Researcher: The target is archaeal DNA-directed RNA polymerase subunit Rpo5: MTKKRFNILEHELVPEHVVLSKEEGERVLKMYNIDAQHLPKILTSDPVVKAIGAKKGDIIKVIRKSKTAEKAIAYRIVVEESGAVLKSRKS

The starting antibody Fv, numbered sequentially along each chain, is: VH: QVQLVQSGAEVKKPGASVKVSCKASGYIITDYDLNWMRQAPGQGLEWMGWISPQLEKIKYADKFQGRVTFTLDTSISTAYMELSRLRSDDTAVYYCARDEMFDDPAFKYWGQGTLVTVSS VL: DVVMTQSPLSLPVTLGQPASISCRSSQSVLYDNGDTLLHWYLQKPGQSPQLLIYKISNRASGVPDRFSGSGSGTDFTLKISRVEAEDVGVYYCMQFFNARFTFGQGTKLEIK

Modeller: All structures and binding effects here are predictions from computer-generated interfaces, not measurements.

Researcher: Should heavy Q54G, heavy D99M and light N98E make binding worse than at the start?

Modeller: Yes, predicted binding is worse. Heavy G54 gives up glutamine's packing on target A74, while heavy M99 and light E98 only graze the target. The lost packing may matter, but its effect isn't isolated.

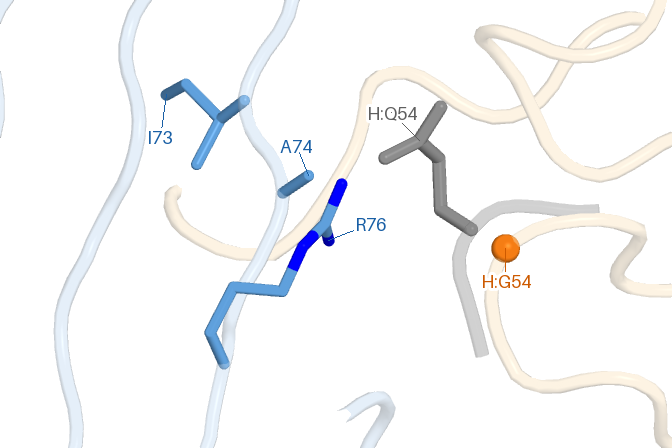
Heavy Q54G near target I73, A74 and R76, with the old side chain gray, the new orange and the target blue. Here and below, any dashes link polar atoms that lie close in one sampled model; only those that persist from model to model count as bonds in the text.

Researcher: Tell me whether heavy E100L, heavy D103E and light N98E affect binding.

Modeller: Predicted binding improves greatly, making this the incumbent. Heavy E103 keeps the salt bridge to target K61 and adds a backbone hydrogen bond to target R27. Light E98 packs against target K30, heavy D104 pairs with target R27, and heavy Q54 bonds to target I73's backbone. Heavy position 100 makes no lasting contact either way. The three substitutions share the credit.

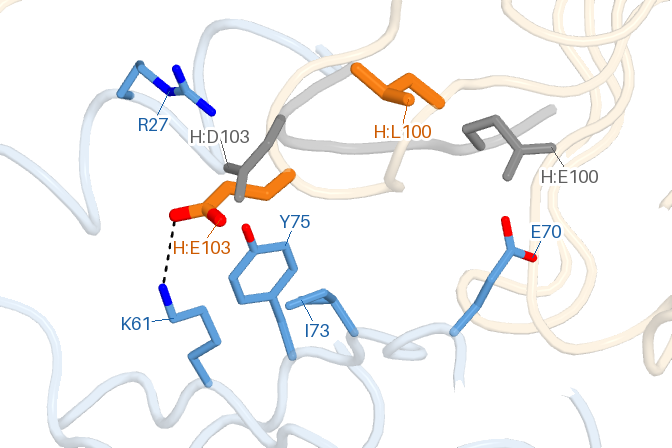
Heavy D103E and E100L near target R27, K61 and E70.

Researcher: With light D32Y, N33D and D35G, would the complex be more or less stable?

Modeller: Far less stable, by prediction. Previously, light D32 sat near like-charged target E26, light N33 touched target E23 and R27, and light D35 formed a salt bridge with that arginine. Losing the bridge could hurt, but the variant cannot be placed reliably.

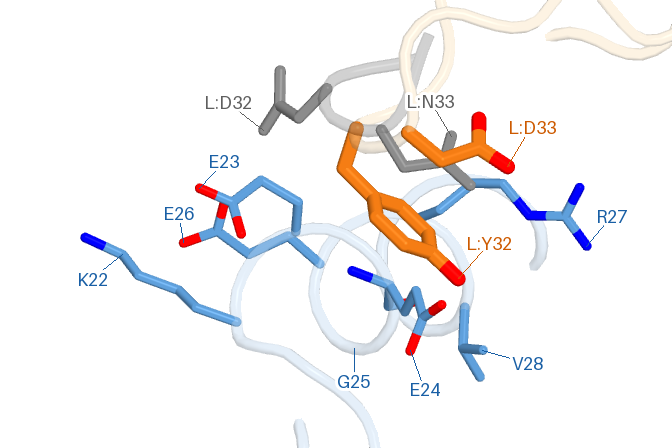
Light D32Y and N33D laid onto the earlier pose, near target E23, E26 and R27.

Researcher: I'm worried heavy M101N, heavy F102L and light N33G might wreck binding. Should I be?

Modeller: No, they are predicted to enhance it, and this becomes the incumbent. Heavy N101 packs against target K71 and I73, where methionine had no steady contact. Heavy L102 keeps phenylalanine's backbone hydrogen bond to target Y32 and its packing on target Y32, I73 and Y75, so a ring seems unnecessary. Light G33 gives up packing on target E23 and R27.

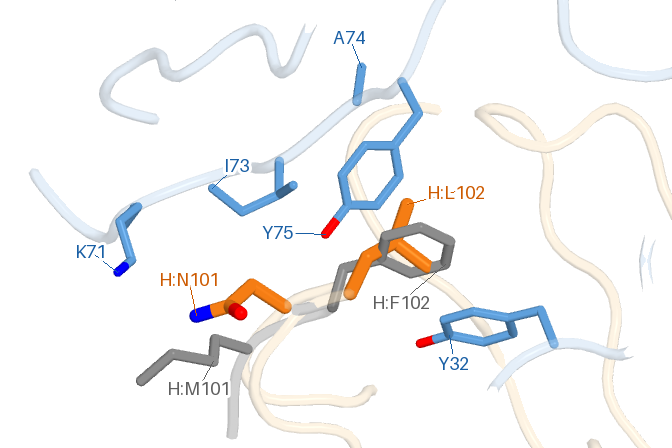
Heavy F102L and M101N near target Y32, K71, I73 and Y75.

Researcher: Should a variant with heavy E56G, light Y31D and light G33D bind worse than the incumbent?

Modeller: Yes, far worse in the prediction. It removes side chains that rested on target P40 (heavy E56) and target R27, K30 and M31 (light Y31). No trustworthy pose emerges, leaving the cause unclear.

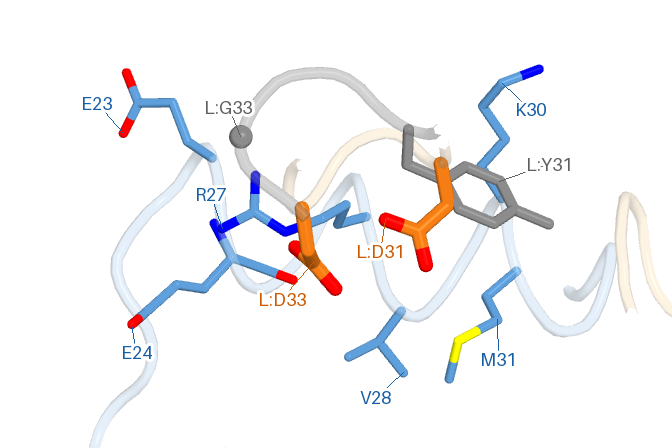
Light Y31D and G33D laid onto the earlier pose, near target R27, K30 and M31.

Researcher: Do heavy D33Y, light Y31E and light E98R affect binding?

Modeller: They seem to: predicted binding weakens. Light E31 loses tyrosine's packing, and light R98 brings positive charge against target K30, probably causing repulsion. Heavy position 33 only brushes target Y32 before and after.

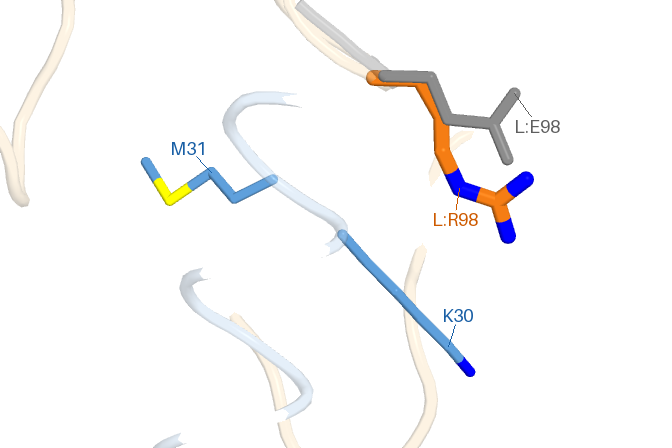
Light E98R near target K30 and M31.

Researcher: Would heavy Y32L, heavy L102G and light D32N make the complex more or less stable?

Modeller: Much less stable, as modelled. Heavy G102 has no side chain to cover target Y32, I73 and Y75. Heavy L32 keeps target A72 but loses S66 and K71, and light N32 loses the backbone hydrogen bond to target R27. Each loss could contribute.

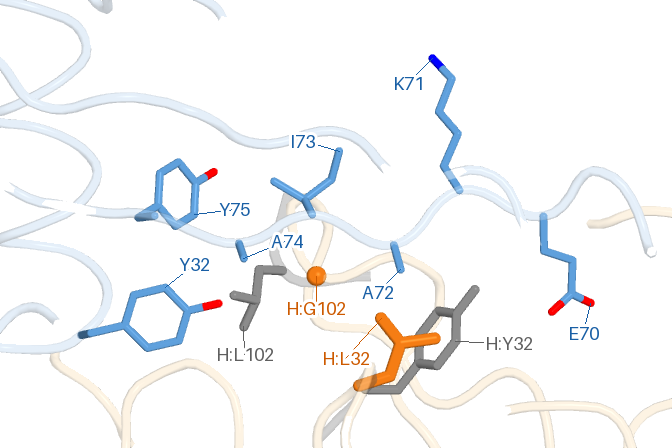
Heavy L102G and Y32L near target Y32, K71, I73 and Y75.

Researcher: Should I worry about heavy K57A, light Y31N and light D32S?

Modeller: No, predicted binding is about the same, so the incumbent stays. Heavy A57 loses contact with target N33 and I34, and light N31 merely grazes target M31. Light S32 keeps its backbone bond to target R27 and adds packing there. The lost contacts seem dispensable or compensated.

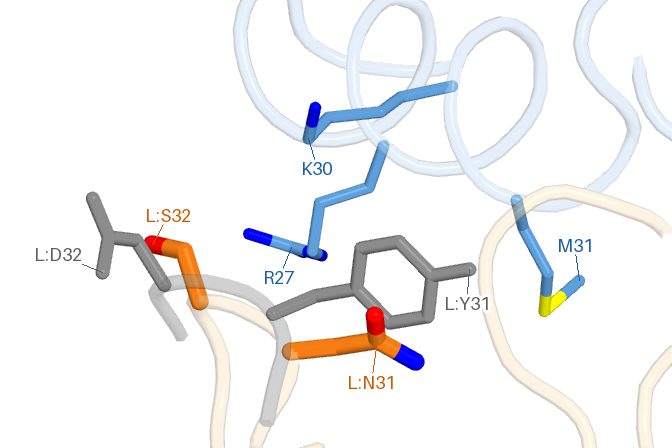
Light Y31N and D32S near target R27, K30 and M31.

Researcher: Should heavy Y32D, N101D and P105G make binding worse?

Modeller: Yes, it is predicted to be far worse. Two residues that packed against target K71 become acids, possibly repelled by target E70, and glycine may loosen the loop. Without a dependable pose, this is conjecture.

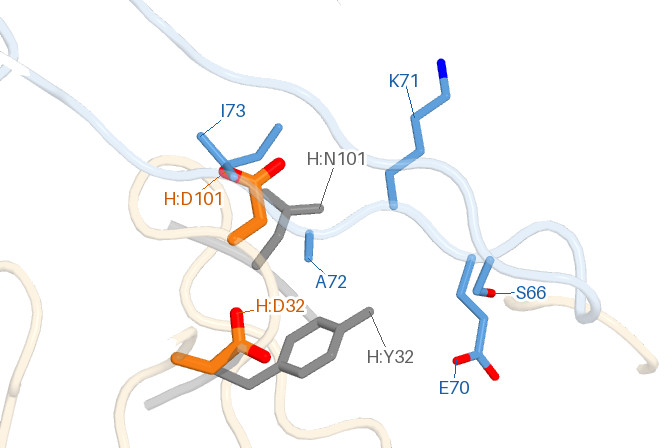
Heavy Y32D and N101D near target E70, K71 and I73.

Researcher: Tell me whether heavy Y32L, heavy N101S and light G33D change binding.

Modeller: Computed binding weakens. Both heavy positions lose contact with target K71, including tyrosine's hydrogen bond to its backbone. Light D33 and D35 gain salt bridges to target R27, apparently too little compensation.

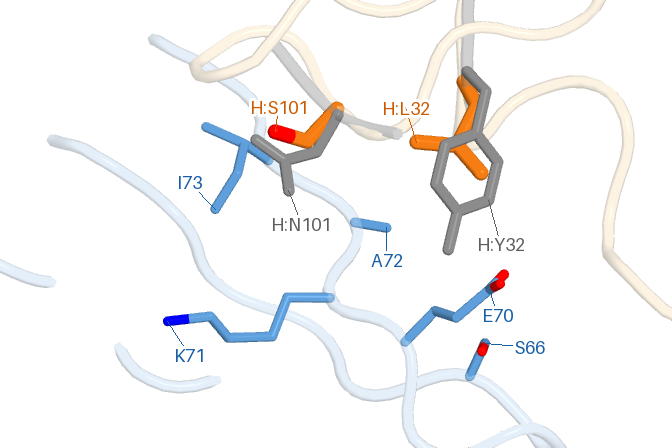
Heavy Y32L and N101S near target K71, A72 and I73.

Researcher: If heavy Y32F, heavy R98N and light Y31T went in, would stability rise or fall?

Modeller: It is expected to fall. Heavy F32, lacking the hydroxyl, loses the bond to target K71's backbone. Neutral heavy N98 loses the salt bridge to target E70, and light T31 loses tyrosine's packing. Their effects cannot be separated.

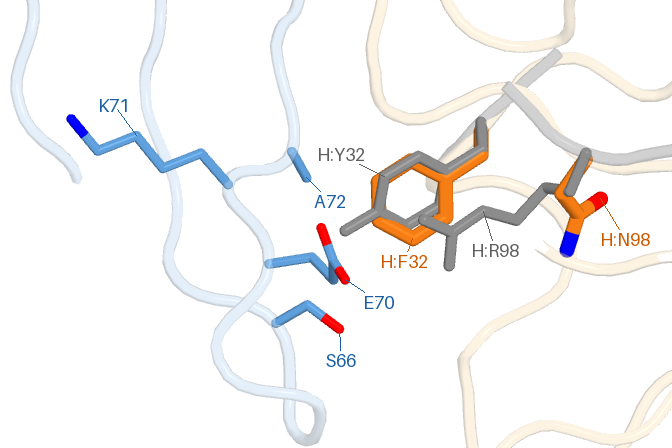
Heavy Y32F and R98N near target E70, K71 and A72.

Researcher: Could heavy Y32L, N101D and L102F wreck binding?

Modeller: Yes, binding is predicted to worsen sharply. Heavy L32 holds no steady contact, and heavy D101 keeps target I73 but loses K71. Heavy F102 reproduces leucine's contacts, so the other two substitutions are likelier causes.

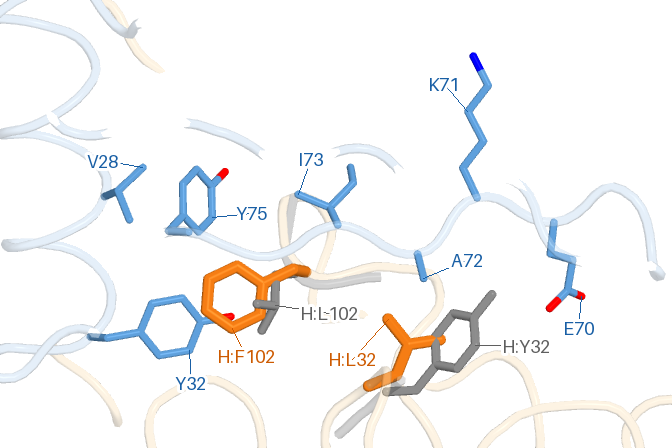
Heavy L102F and Y32L near target Y32, K71, I73 and Y75.

Researcher: Should we expect worse binding from heavy Y32F, L102I and E103L?

Modeller: Yes, it is modelled as worse than the incumbent's. Heavy I102 preserves leucine's contacts, but uncharged heavy L103 forfeits salt bridges to target K61 and K71, and heavy F32 again loses its hydrogen bond. Those polar losses are plausible causes.

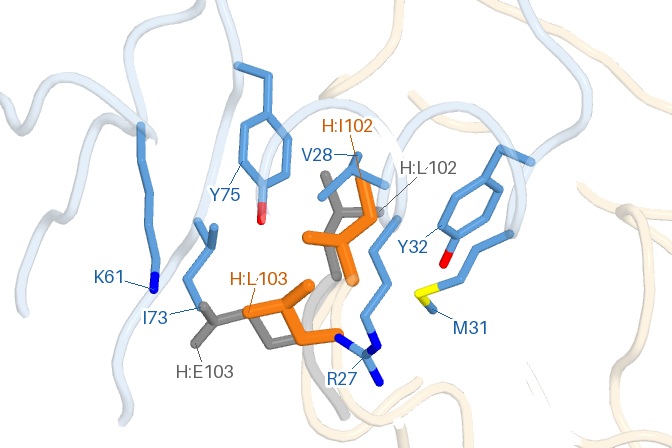
Heavy L102I and E103L near target Y32, K61 and I73.

Researcher: Do heavy Y32R, D33F and P105L alter binding?

Modeller: Predicted binding weakens greatly. Yet heavy R32 keeps the bond to target K71's backbone and pairs with target E70, while heavy F33 and L105 gain packing on target Y32. Some packing disappears elsewhere, including heavy N101 on target K71, but the contacts don't explain so large a drop.

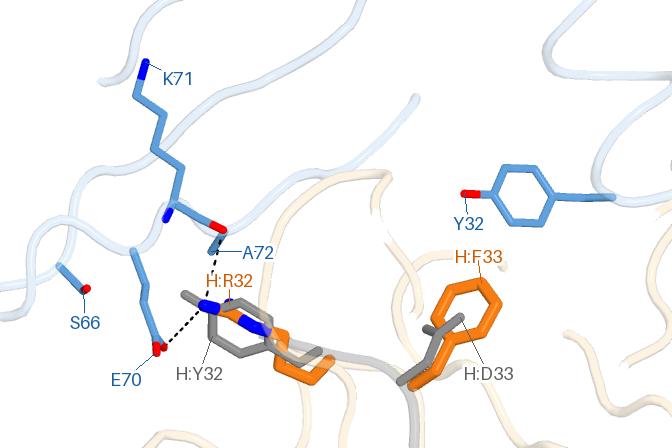
Heavy Y32R and D33F near target Y32, E70 and K71.

Researcher: With light Y31N, L37F and F97L, is the complex more or less stable?

Modeller: About equally stable, by prediction. Light N31 loses tyrosine's contacts, light F37 rests on target M31 as leucine did, and light position 97 makes no steady contact. Again, light Y31 looks replaceable by asparagine.

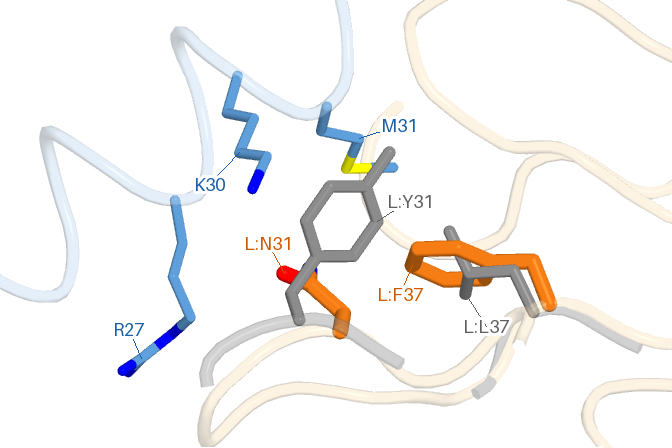
Light Y31N and L37F near target R27, K30 and M31.

Researcher: I'm worried about light Y31N, D32S and A99G. Should I be?

Modeller: No, they seem to leave predicted binding alone. Light N31 and S32 only skim the target. Light G99 loses packing on target Y32 but keeps the backbone-to-backbone hydrogen bond with target M31, which needs no side chain. Light E98 adds another such bond.

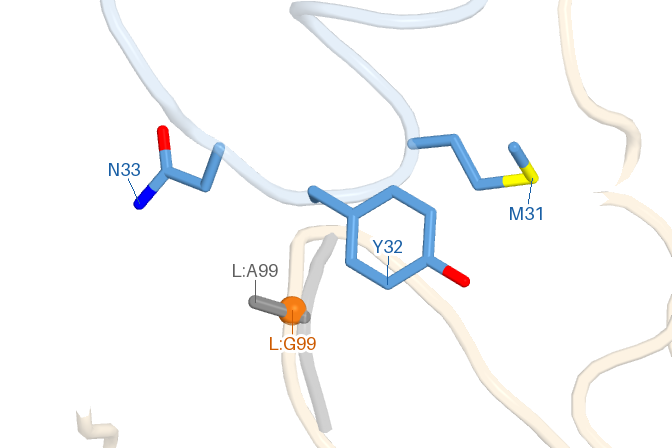
Light A99G near target M31, Y32 and N33.

Researcher: Should heavy S52A, heavy K108L and light A99G make binding worse?

Modeller: No, it is predicted to stay about the same. Heavy position 52 makes no lasting contact, and light G99 and E98 both bond to target M31's backbone. Heavy L108 loses a salt bridge to target E70, perhaps tolerable because heavy R98 still supplies one.

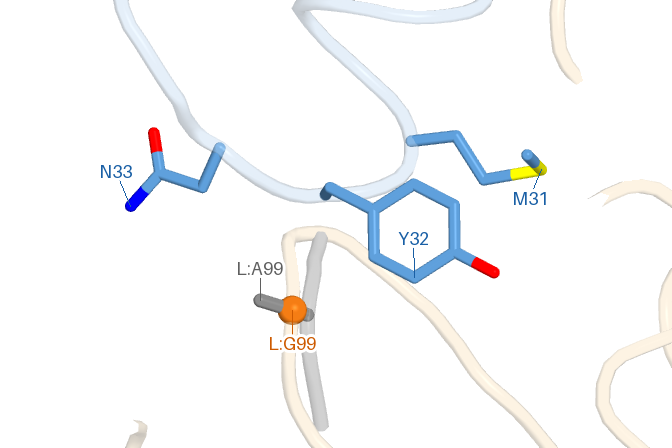
Light A99G beside target M31, Y32 and N33.

Researcher: Tell me whether heavy Y32F, heavy Q54G and light Y31D affect binding.

Modeller: They seem to: modelled binding weakens. Heavy F32 keeps tyrosine's packing but not its hydrogen bond, heavy G54 loses packing on target A74, and light D31 has no steady contact. Any of these may contribute.

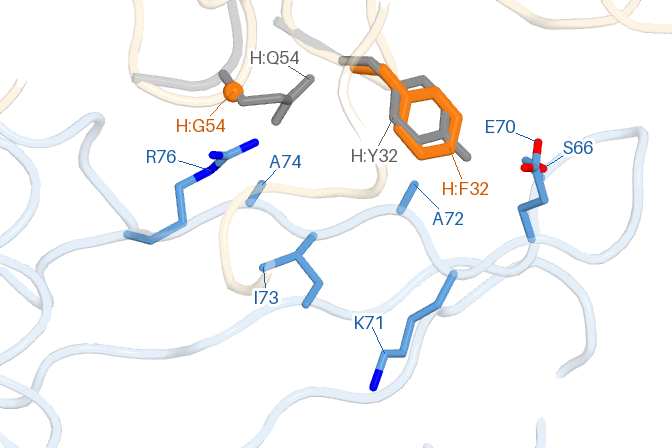
Heavy Y32F and Q54G near target K71, A72 and A74.

Researcher: Which design is best overall?

Modeller: The incumbent from round four, predicted to bind far better than the start. It carries heavy E100L, M101N, F102L and D103E, with light N33G and N98E: VH: QVQLVQSGAEVKKPGASVKVSCKASGYIITDYDLNWMRQAPGQGLEWMGWISPQLEKIKYADKFQGRVTFTLDTSISTAYMELSRLRSDDTAVYYCARDLNLEDPAFKYWGQGTLVTVSS VL: DVVMTQSPLSLPVTLGQPASISCRSSQSVLYDGGDTLLHWYLQKPGQSPQLLIYKISNRASGVPDRFSGSGSGTDFTLKISRVEAEDVGVYYCMQFFEARFTFGQGTKLEIK

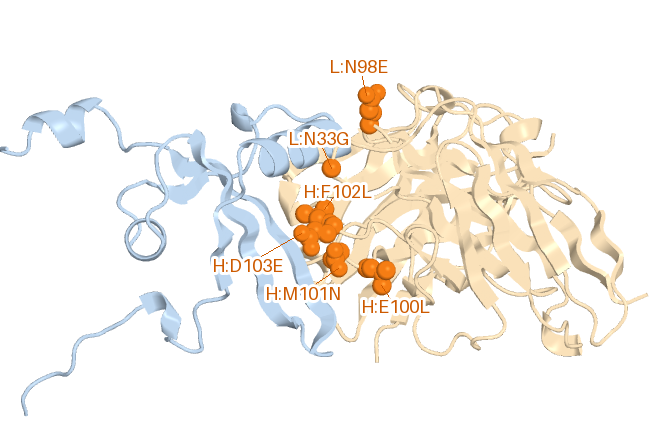
The final complex, with the target pale blue, the binder pale orange and side chains that differ from the start as orange spheres.

Researcher: What does this target want from a binder?

Modeller: The predictions favor close heavy-chain contact along the target strand from E70 to Y75, though no substitution is tested alone. They favor tyrosine at heavy 32, for packing and a hydrogen bond to target K71's backbone, asparagine at heavy 101, and a sizeable hydrophobe such as leucine at heavy 102, covering target Y32, I73 and Y75. Complementary charges surround these: heavy E103 with target K61 and K71, heavy R98 with target E70, and heavy D31 with target R64.

On the target helix, light F96 packs against M31 and Y32, and light position 99 supplies a backbone bond as either alanine or glycine. Heavy K57 and K108 appear replaceable. Light 31 tolerates asparagine, but acids there occur only in losing variants. The predictions also argue against replacing heavy Y32, putting glycine at heavy 54 or 102, putting aspartate at heavy 101, or placing positive charge beside target K30.